A minibinder against ubiquinone biosynthesis O-methyltransferase

The starting design was a helical minibinder of 76 residues that rested its first and fourth helices against ubiquinone biosynthesis O-methyltransferase from Chromobacterium violaceum. All structures and binding outcomes described here were computed predictions, with none measured experimentally.

Target sequence: MSNVDELEIDKFSQLAHKWWDKDSEFKPLHEINPLRLDFIDRHASIAGKKVLDVGCGGGILAESMALRGAQVTGIDLAKKSLKVAQLHSLESGVPIDYRCVAVEDLAAEMPGAFDAVTCMEMLEHVPDPESVVRACSTLVKPGGWVFFSTLNRNAKAYLLAVVGAEYVLNMLPRGTHEYARFLKPSELGRMARHAGLGLQTLSGMGYNPVTRIYSLNDDTAVNYLMATRRAD

Starting binder sequence: MKSVQELVRRMVRAAKERDLDEFERLVDELQEQEGADNEDFQAVKDLARRFRKSGEPDSKELARAAIKLFFALTRD

Co-folded model of the target and the binder:
């Protein structure tokens, strides 16, 4: 173990345990995950299928899909987030293939490899969201599903407030563009159509501050989930 | 052939089960697959040998050693 910084591994272990603690500062991510998972599984029926999670972060969605029987590959450019995800997967025993690779590069390597592709809360943080949408379309099989989501700045701001800006910012890769803009459903729908993805379902996601419960609804102005399907 | 992550996941399971035979077998399989003969592999083997000699394997220490080996092998 002479080639590995013991203090760095302890830091990632501590962060992974906190990230995955449903009662920690990361509770909101755990609370929204069942909604996203059910939306995906309701459309794509992921058991036994190959699923790609683009922008997988610390692995919450990826592991939950694998627990439903999917063969999951998770990709992200944020090396620190991937280390959290890998560490948790090693400890939980849930098998996921995590790779640090750009989605465009993976699309060049493995066109048509997946039954479904998820791209959750990623597009608002990239300089060319249409390039990512095209890559997702290339990666999914003809007739397969591609899912997108955006969550408003409230979910991102809540994470920053709870975890502390230093932890969250240190998880982001250096050189990542730090702009965020809400992609309107019509804008994303257009990008999807240009990439050969047909819109199937658009659902809003709301937060009730009285009950403190997230739920799906018809209001897509702030947050939404989008299911698309690649033409045959 | 299995990925480094898959083999290490199995090592962590073997550690939790205190199955030193399976743990050492997986270390040897990973070392052979990676074509590596380095201090990181030797450290894990020495730890497993120490616990076999003592008869009191510490599952947390074995699992941590497997995880450290994973990070060493996947270092950028």
């Amino acid at each position: 173990m002479s080639n590995v910084d013991e203090l760095e591994i302890d830091k990632f272990s501590q962060l992974a345990h906190k990230w995955w603690d449903k009662d920690s500062e990361f509770k909101p991510l755990h609370e929204i995950n069942p909604l996203r998972l059910d939306f995906i599984d309701r459309h794509a029926s992921i058991a036994g299928k190959k699923v790609l999670d683009v922008g997988c972060g610390g692995g919450i969605l990826a592991e939950s899909m694998a627990l439903r029987g999917a063969q999951v590959t998770g990709i992200d450019l944020a090396k620190k987030s991937l280390k959290v995800a890998q560490l948790h997967s090693l400890e939980s025993g849930v098998p996921i293939d995590y790779r640090c690779v750009a989605v465009e590069d993976l699309a060049a390597e493995m066109p048509g490899a997946f039954d479904a592709v998820t791209c959750m809360e990623m597009l608002e943080h990239v300089p060319d969201p249409e390039s990512v949408v095209r890559a997702c379309s290339t990666l999914v099989k003809p007739g397969g599903w591609v899912f997108f989501s955006t969550l408003n700045r409230n979910a991102k701001a809540y994470l920053l407030a709870v975890v502390g800006a230093e932890y969250v910012l240190n998880m982001l890769p250096r050189g990542t563009h730090e702009y965020a803009r809400f992609l309107k459903p019509s804008e994303l729908g257009r990008m999807a159509r240009h990439a050969g993805l047909g819109l199937q379902t658009l659902s809003g996601m709301g937060y009730n501050p009285v009950t403190r419960i997230y739920s799906l609804n018809d209001d897509t102005a702030v947050n939404y989930l989008m299911a698309t399907r690649r033409a045959d | 052939m299995k990925s480094v992550q898959e083999l290490v996941r199995r090592m962590v399971r073997a550690a939790k089960e205190r199955d030193l035979d399976e743990f050492e077998r997986l270390v040897d399989e990973l070392q052979e697959q990676e074509g590596a003969d380095n201090e990181d592999f030797q450290a894990v083997k020495d730890l497993a040998r120490r616990f076999r000699k003592s008869g009191e394997p510490d599952s947390k220490e074995l699992a941590r050693a497997a995880i450290k080996l994973f990070f060493a092998l996947t270092r950028d």

Residues below belong to the binder unless marked as the target's. On helix 1, Val8 and Arg9 lay against target Leu90 and the following loop, while Gln5 and Lys16 hydrogen-bonded to the target backbone. On helix 4, Ile67, Phe70 and Phe71 covered target Ile9, Lys83, Gln86, Leu87 and Leu90. Arg64 and Lys68 formed salt bridges near the target's N-terminus, and Asp76 paired with target Lys79. This design served as the first lead.

The mutant p.Ala65Phe/p.Lys68Leu was predicted to be very harmful. Ala65 had only grazed target Met1, whereas Lys68 had lain along target Met1, Glu6 and Ile9, pairing with the glutamate. The mutant could not be placed reliably. Losing the charge or crowding helix 4 with a new ring might have been responsible.

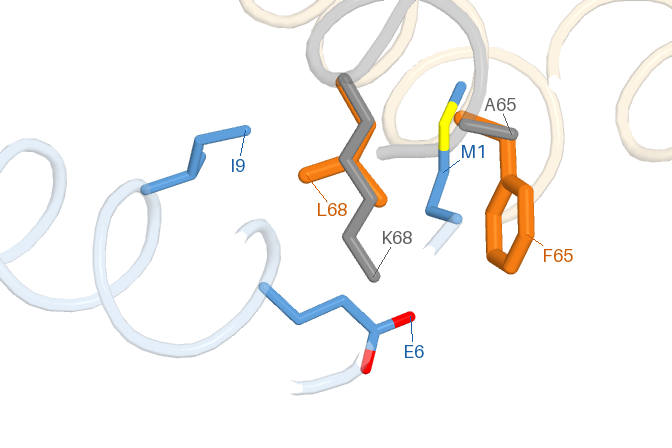
Replacements p.Ala65Phe/p.Lys68Leu with target Met1, Glu6 and Ile9, showing old side chains in gray, new ones in orange and target residues in blue. Here and below, any dashes link polar atoms that lie close in one sampled model; a bond that most other predictions lack is treated as absent in the text.

With p.Arg9Phe/p.Lys60Glu, predicted affinity was higher, and this became the current lead. Arg9 had touched target Gly93 and Pro95, and Phe9 extended that coverage to target Leu90 and Val94. A flat, nonpolar ring suits such a hydrophobic patch. Position 60 made no lasting contact in either form, so Phe9 seemed the likelier cause, although it was not tested alone.

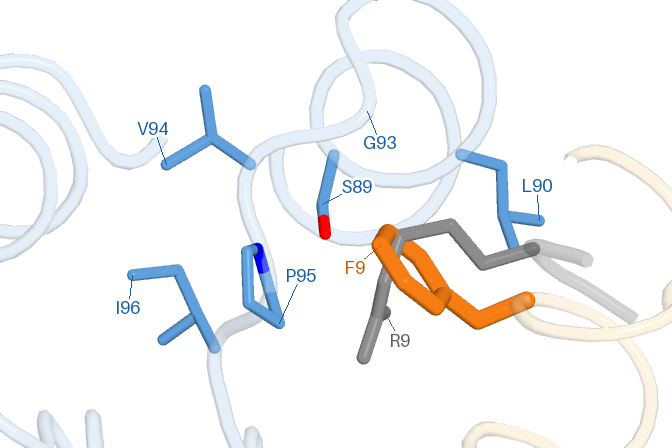
Replacement p.Arg9Phe with target Leu90, Gly93, Val94 and Pro95.

Next came p.Phe70His/p.Thr74Tyr, predicted to be strongly deleterious. Phe70 had rested on target Gln86 and Leu90, and Thr74 had hydrogen-bonded to target Lys83. No dependable binding arrangement emerged, perhaps because histidine was too polar beside the leucine or tyrosine too large for the end of helix 4.

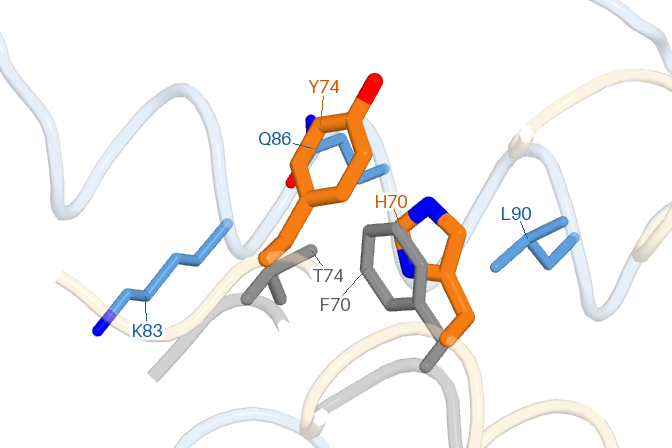
Replacements p.Phe70His/p.Thr74Tyr with target Lys83, Gln86 and Leu90.

For p.Lys16Val/p.Phe71Met, predicted affinity was far lower. Valine could not reproduce the hydrogen bond from Lys16 to the backbone of target Glu91, and methionine lacked the rigid ring that had sat among target Ile9, Phe12, Lys83 and Leu87. Either loss could have mattered, and the mutant's position on the target was uncertain.

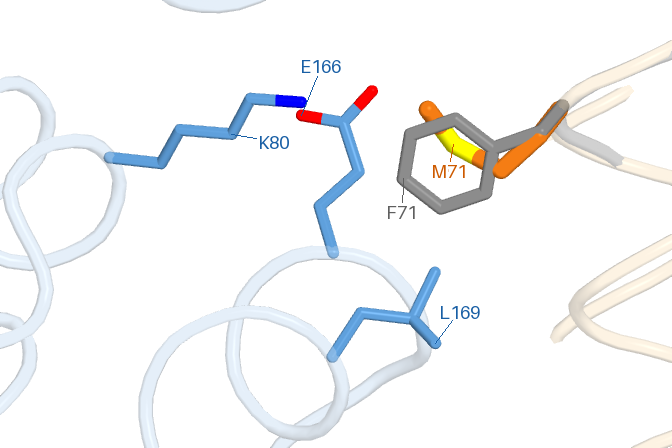
Replacement p.Phe71Met, with the earlier binder overlaid on the new pose, beside target Lys80, Glu166 and Leu169.

The pair p.Gln5Phe/p.Glu6Gln was predicted to be slightly beneficial and was carried into the current lead. Gln5 had hydrogen-bonded to target Gln86 and the backbone of target Ile96. Phe5 instead nestled against target Gln86, Leu90 and Tyr98, while Gln6 just reached target Asp97. Thr74 lost its bonds to target Lys83. Trading hydrogen bonds for nonpolar contact may explain why the gain was small.

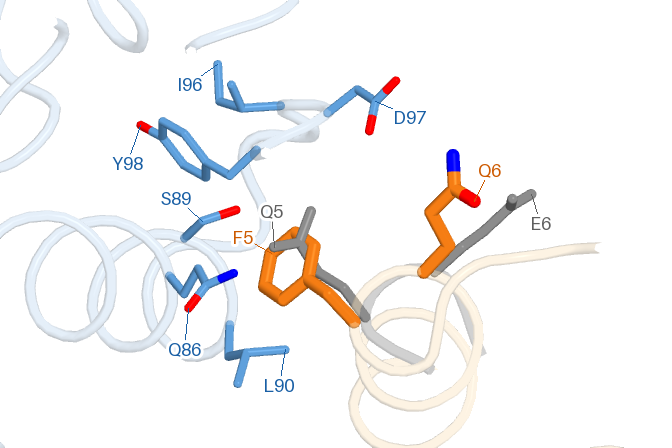
Replacements p.Gln5Phe/p.Glu6Gln with target Gln86, Leu90, Asp97 and Tyr98.

Predicted affinity was lower for p.Phe5Leu/p.Phe9Arg. Leu5 kept the same neighbours as Phe5. Arg9 retained most of the ring's contacts and added hydrogen bonds to target Ser89 and the backbone of target Val94 and Ile96. Those bonds apparently did not compensate, suggesting that an aromatic face mattered at one or both positions.

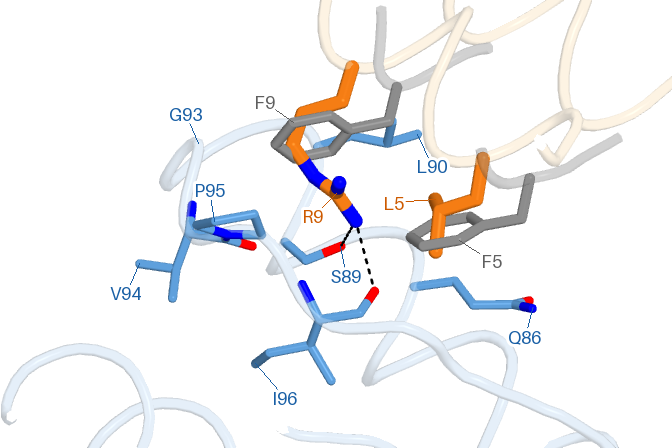
Replacements p.Phe5Leu/p.Phe9Arg with target Gln86, Ser89, Leu90, Val94 and Ile96.

The mutant p.Asp40Leu/p.Phe71Tyr was predicted to be highly deleterious. On helix 3, Leu40 removed a negative charge near target Asp5 and met target Met1 and Val4, which looked favorable. Tyr71 occupied roughly the old ring's site, but Ile67 lost target Leu87 and Lys68 lost target Ile9. The added hydroxyl may have been awkward in this largely nonpolar site, though the replacements were not separated.

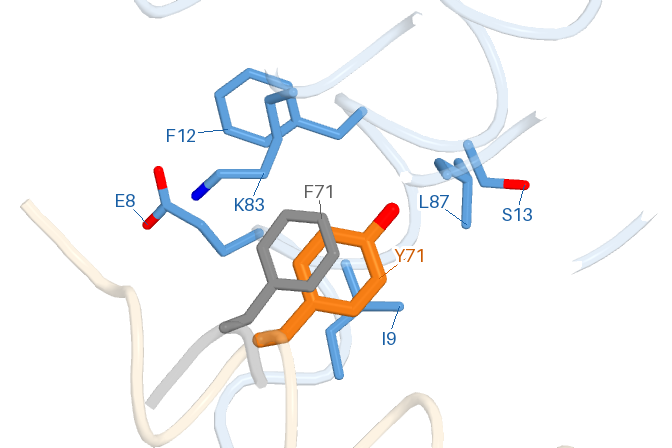
Replacement p.Phe71Tyr with target Ile9, Phe12, Lys83 and Leu87.

Together, p.Lys16Arg/p.Ser54Ala/p.Asp58Pro were predicted to be neutral and were not retained. Arg16 moved the hydrogen bond from the backbone of target Glu91 to that of target Leu90, plausibly an even exchange. Loop positions 54 and 58 had no persistent contact with the target before or after.

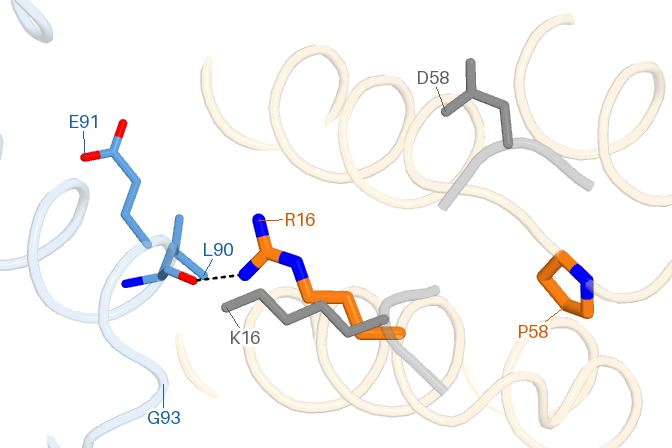
Replacements p.Lys16Arg/p.Asp58Pro with target Leu90, Glu91 and Gly93.

With p.Val12Trp/p.Asp76Gln, predicted affinity was much lower. Trp12 kept valine's contact with target Leu90 and reached target Gly93, but Phe5, Val8 and Phe9 each lost some packing, as though its bulk had displaced helix 1. Gln76 exchanged the salt bridge to target Lys79 for a hydrogen bond through its own backbone.

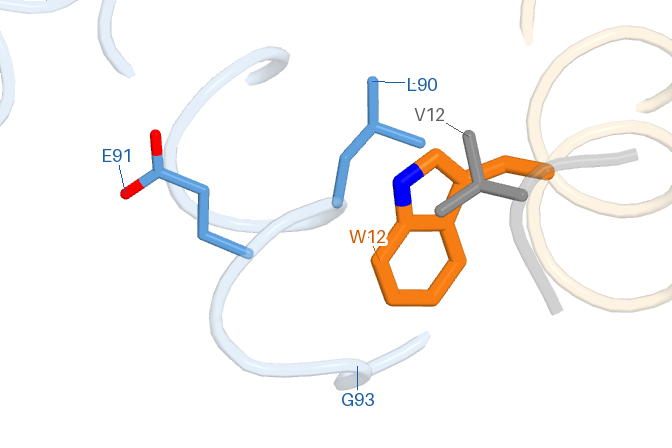
Replacement p.Val12Trp with target Leu90, Glu91 and Gly93.

The combination p.Leu69Trp/p.Asp76Gln was predicted to be harmful. Leu69 had brushed target Met1, whereas Trp69 found no stable partner, and Gln76 gave up the salt bridge to target Lys79. Val8, Ile67 and Phe71 also lost hydrophobic contacts, so a looser fit may have contributed.

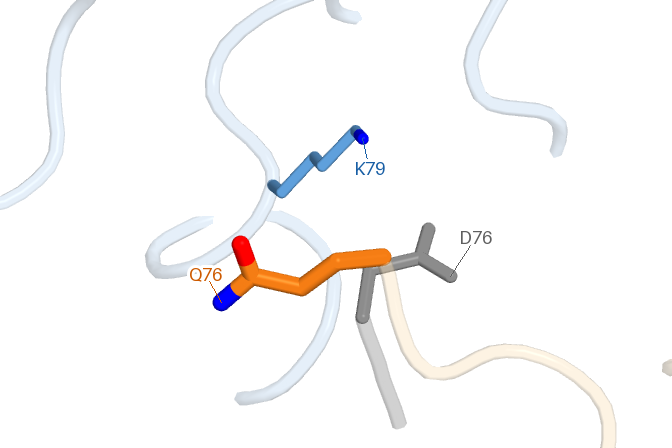
Replacement p.Asp76Gln with target Lys79.

Introducing p.Phe5Glu/p.Phe71Asp was predicted to be severely deleterious. Phe5 had covered target Leu90 and Tyr98, and Phe71 had covered target Ile9 and Phe12 beside target Glu8. With acids in their place, the model settled on no trustworthy complex, consistent with the cost of burying charge against nonpolar surfaces.

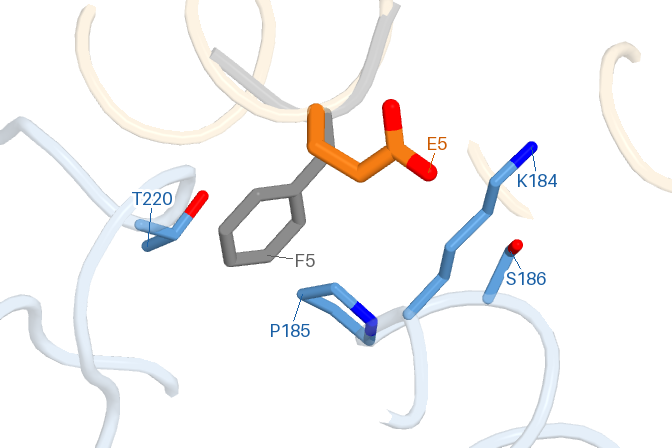
Replacement p.Phe5Glu, with the earlier binder overlaid on the new pose, beside target Lys184, Pro185, Ser186 and Thr220.

For p.Arg64Tyr/p.Ile67Phe, predicted affinity was sharply lower. Tyr64 lost arginine's faint contact with target Glu6. Ile67 had touched target Leu87, and Phe67 also reached target Ile9 and Leu90. However, Phe5 left target Tyr98 and the Lys68 salt bridge broke, so the larger ring may have gained its contacts at the expense of the overall fit.

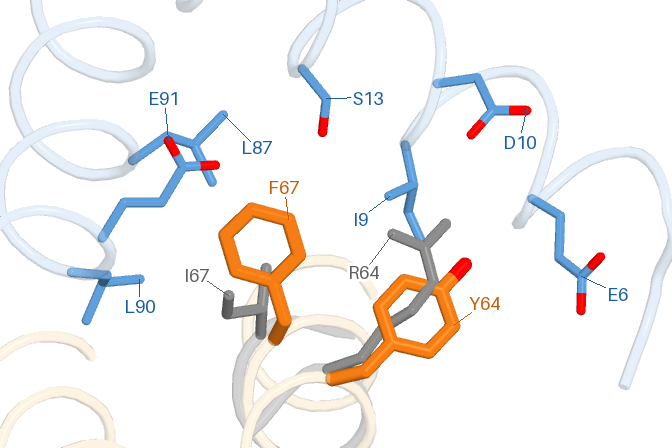
Replacements p.Arg64Tyr/p.Ile67Phe with target Glu6, Ile9, Leu87 and Leu90.

The mutant p.Phe5His/p.Gln6His/p.Thr74Asn was predicted to be harmless but offered no gain, so the current lead stood. His5 lost target Tyr98, yet stayed against target Gln86 and Leu90 and hydrogen-bonded to the glutamine's backbone. His6 made no lasting contact, and the backbone of Asn74 bonded to target Lys83. A more polar ring thus appeared tolerable at position 5.

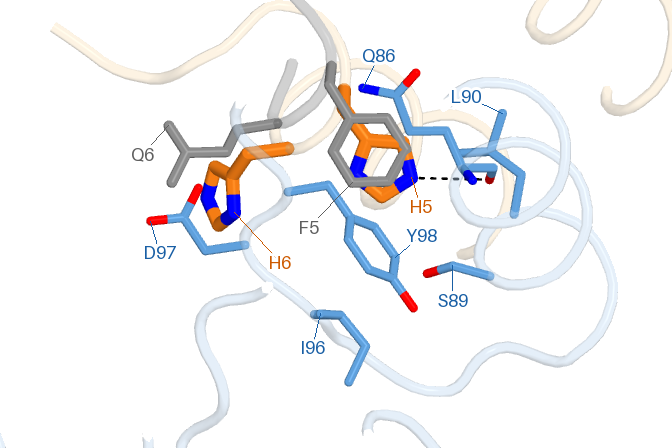
Replacements p.Phe5His/p.Gln6His with target Gln86, Leu90, Asp97 and Tyr98.

The replacements p.Lys16Arg/p.Arg50Glu/p.Lys68Arg were predicted to be slightly helpful and joined the current lead. Arg16 bonded to the backbone of target Leu90 as well as target Glu91, as its branched hydrogen-bond donor group allows. Arg68 preserved the salt bridge to target Glu6, and position 50 stayed off the interface. Since Arg16 had also appeared in a neutral mutant, the source of the gain was unclear.

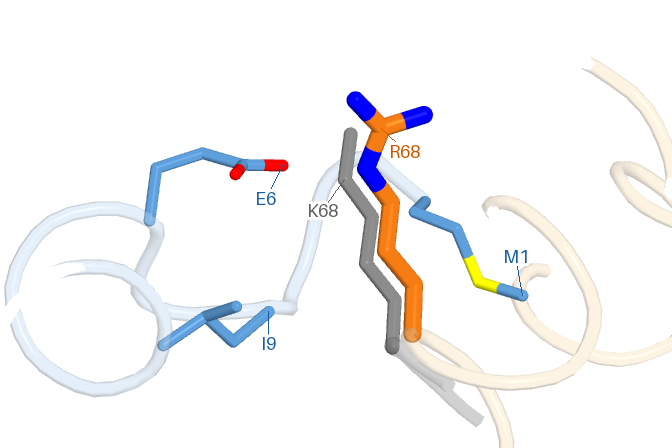
Replacement p.Lys68Arg with target Met1, Glu6 and Ile9.

Predicted affinity was essentially unchanged by p.Val12Tyr/p.Leu69Val/p.Asp76Ala, which was not kept. Tyr12 met target Leu90 more fully than valine had, but Val8 lost that contact and Arg16 lost its hydrogen bonds, possibly cancelling the benefit. Val69 had no regular partner. Ala76 bonded through its backbone to target Lys79, which Asp76 only skimmed in the current lead.

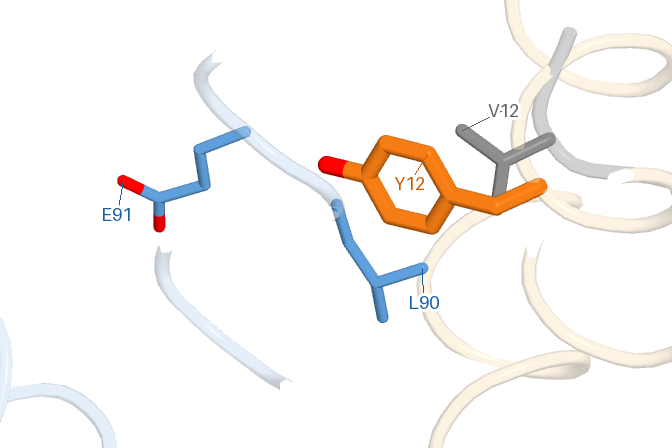
Replacement p.Val12Tyr with target Leu90 and Glu91.

The mutant p.Glu39His/p.Ile67Phe/p.Arg75Ile was predicted to be very harmful. Ile67 had rested on target Leu90, while Glu39 and Arg75 had made only glancing contacts. No reliable placement was found. Phe67 had now featured in two large predicted losses, suggesting crowding, although other replacements accompanied it both times.

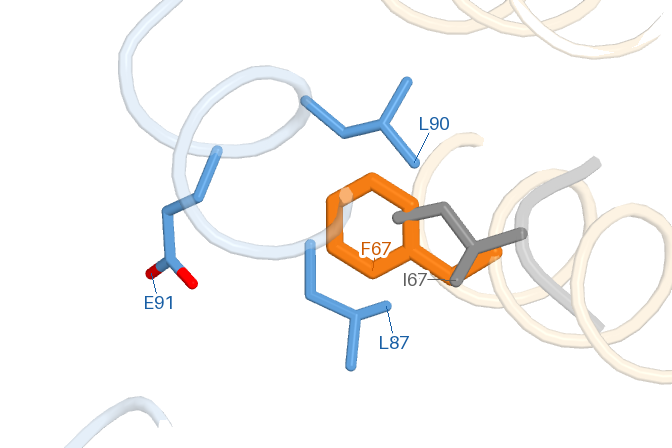
Replacement p.Ile67Phe with target Leu87, Leu90 and Glu91.

The best design overall carried p.Gln5Phe/p.Glu6Gln/p.Arg9Phe/p.Lys16Arg/p.Arg50Glu/p.Lys60Glu/p.Lys68Arg. Its predicted affinity was far higher than that of the starting design, and its interface was modelled with moderate confidence.

Final binder sequence: MKSVFQLVFRMVRAARERDLDEFERLVDELQEQEGADNEDFQAVKDLAREFRKSGEPDSEELARAAIRLFFALTRD

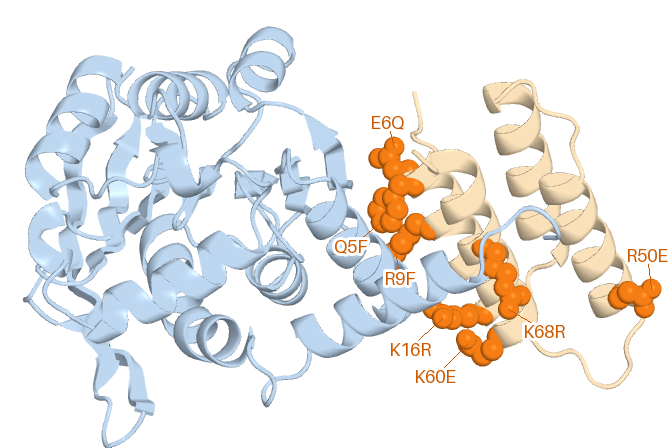
The final complex, with the target in pale blue, the binder in pale orange and side chains differing from the start as orange spheres.

The predictions favored a binder that surrounded target Leu90 and its neighbouring loop with nonpolar side chains: phenylalanine at position 9, a ring at 5, and compact aliphatic residues at 8 and 67. On helix 4 they favored keeping Phe70 against target Gln86 and Phe71 among target Ile9, Phe12, Lys83 and Leu87. Long basic side chains suited position 16, which bonded to the target backbone, and position 68, which paired with target Glu6. The replacements to avoid, each seen only in combination with others, were acids in place of the rings at 5 and 71, methionine or tyrosine at 71, histidine at 70, leucine at 68, phenylalanine at 67, and tryptophan at 12 or 69. Extra contacts from a bulkier residue brought no predicted benefit when the surrounding packing gave way.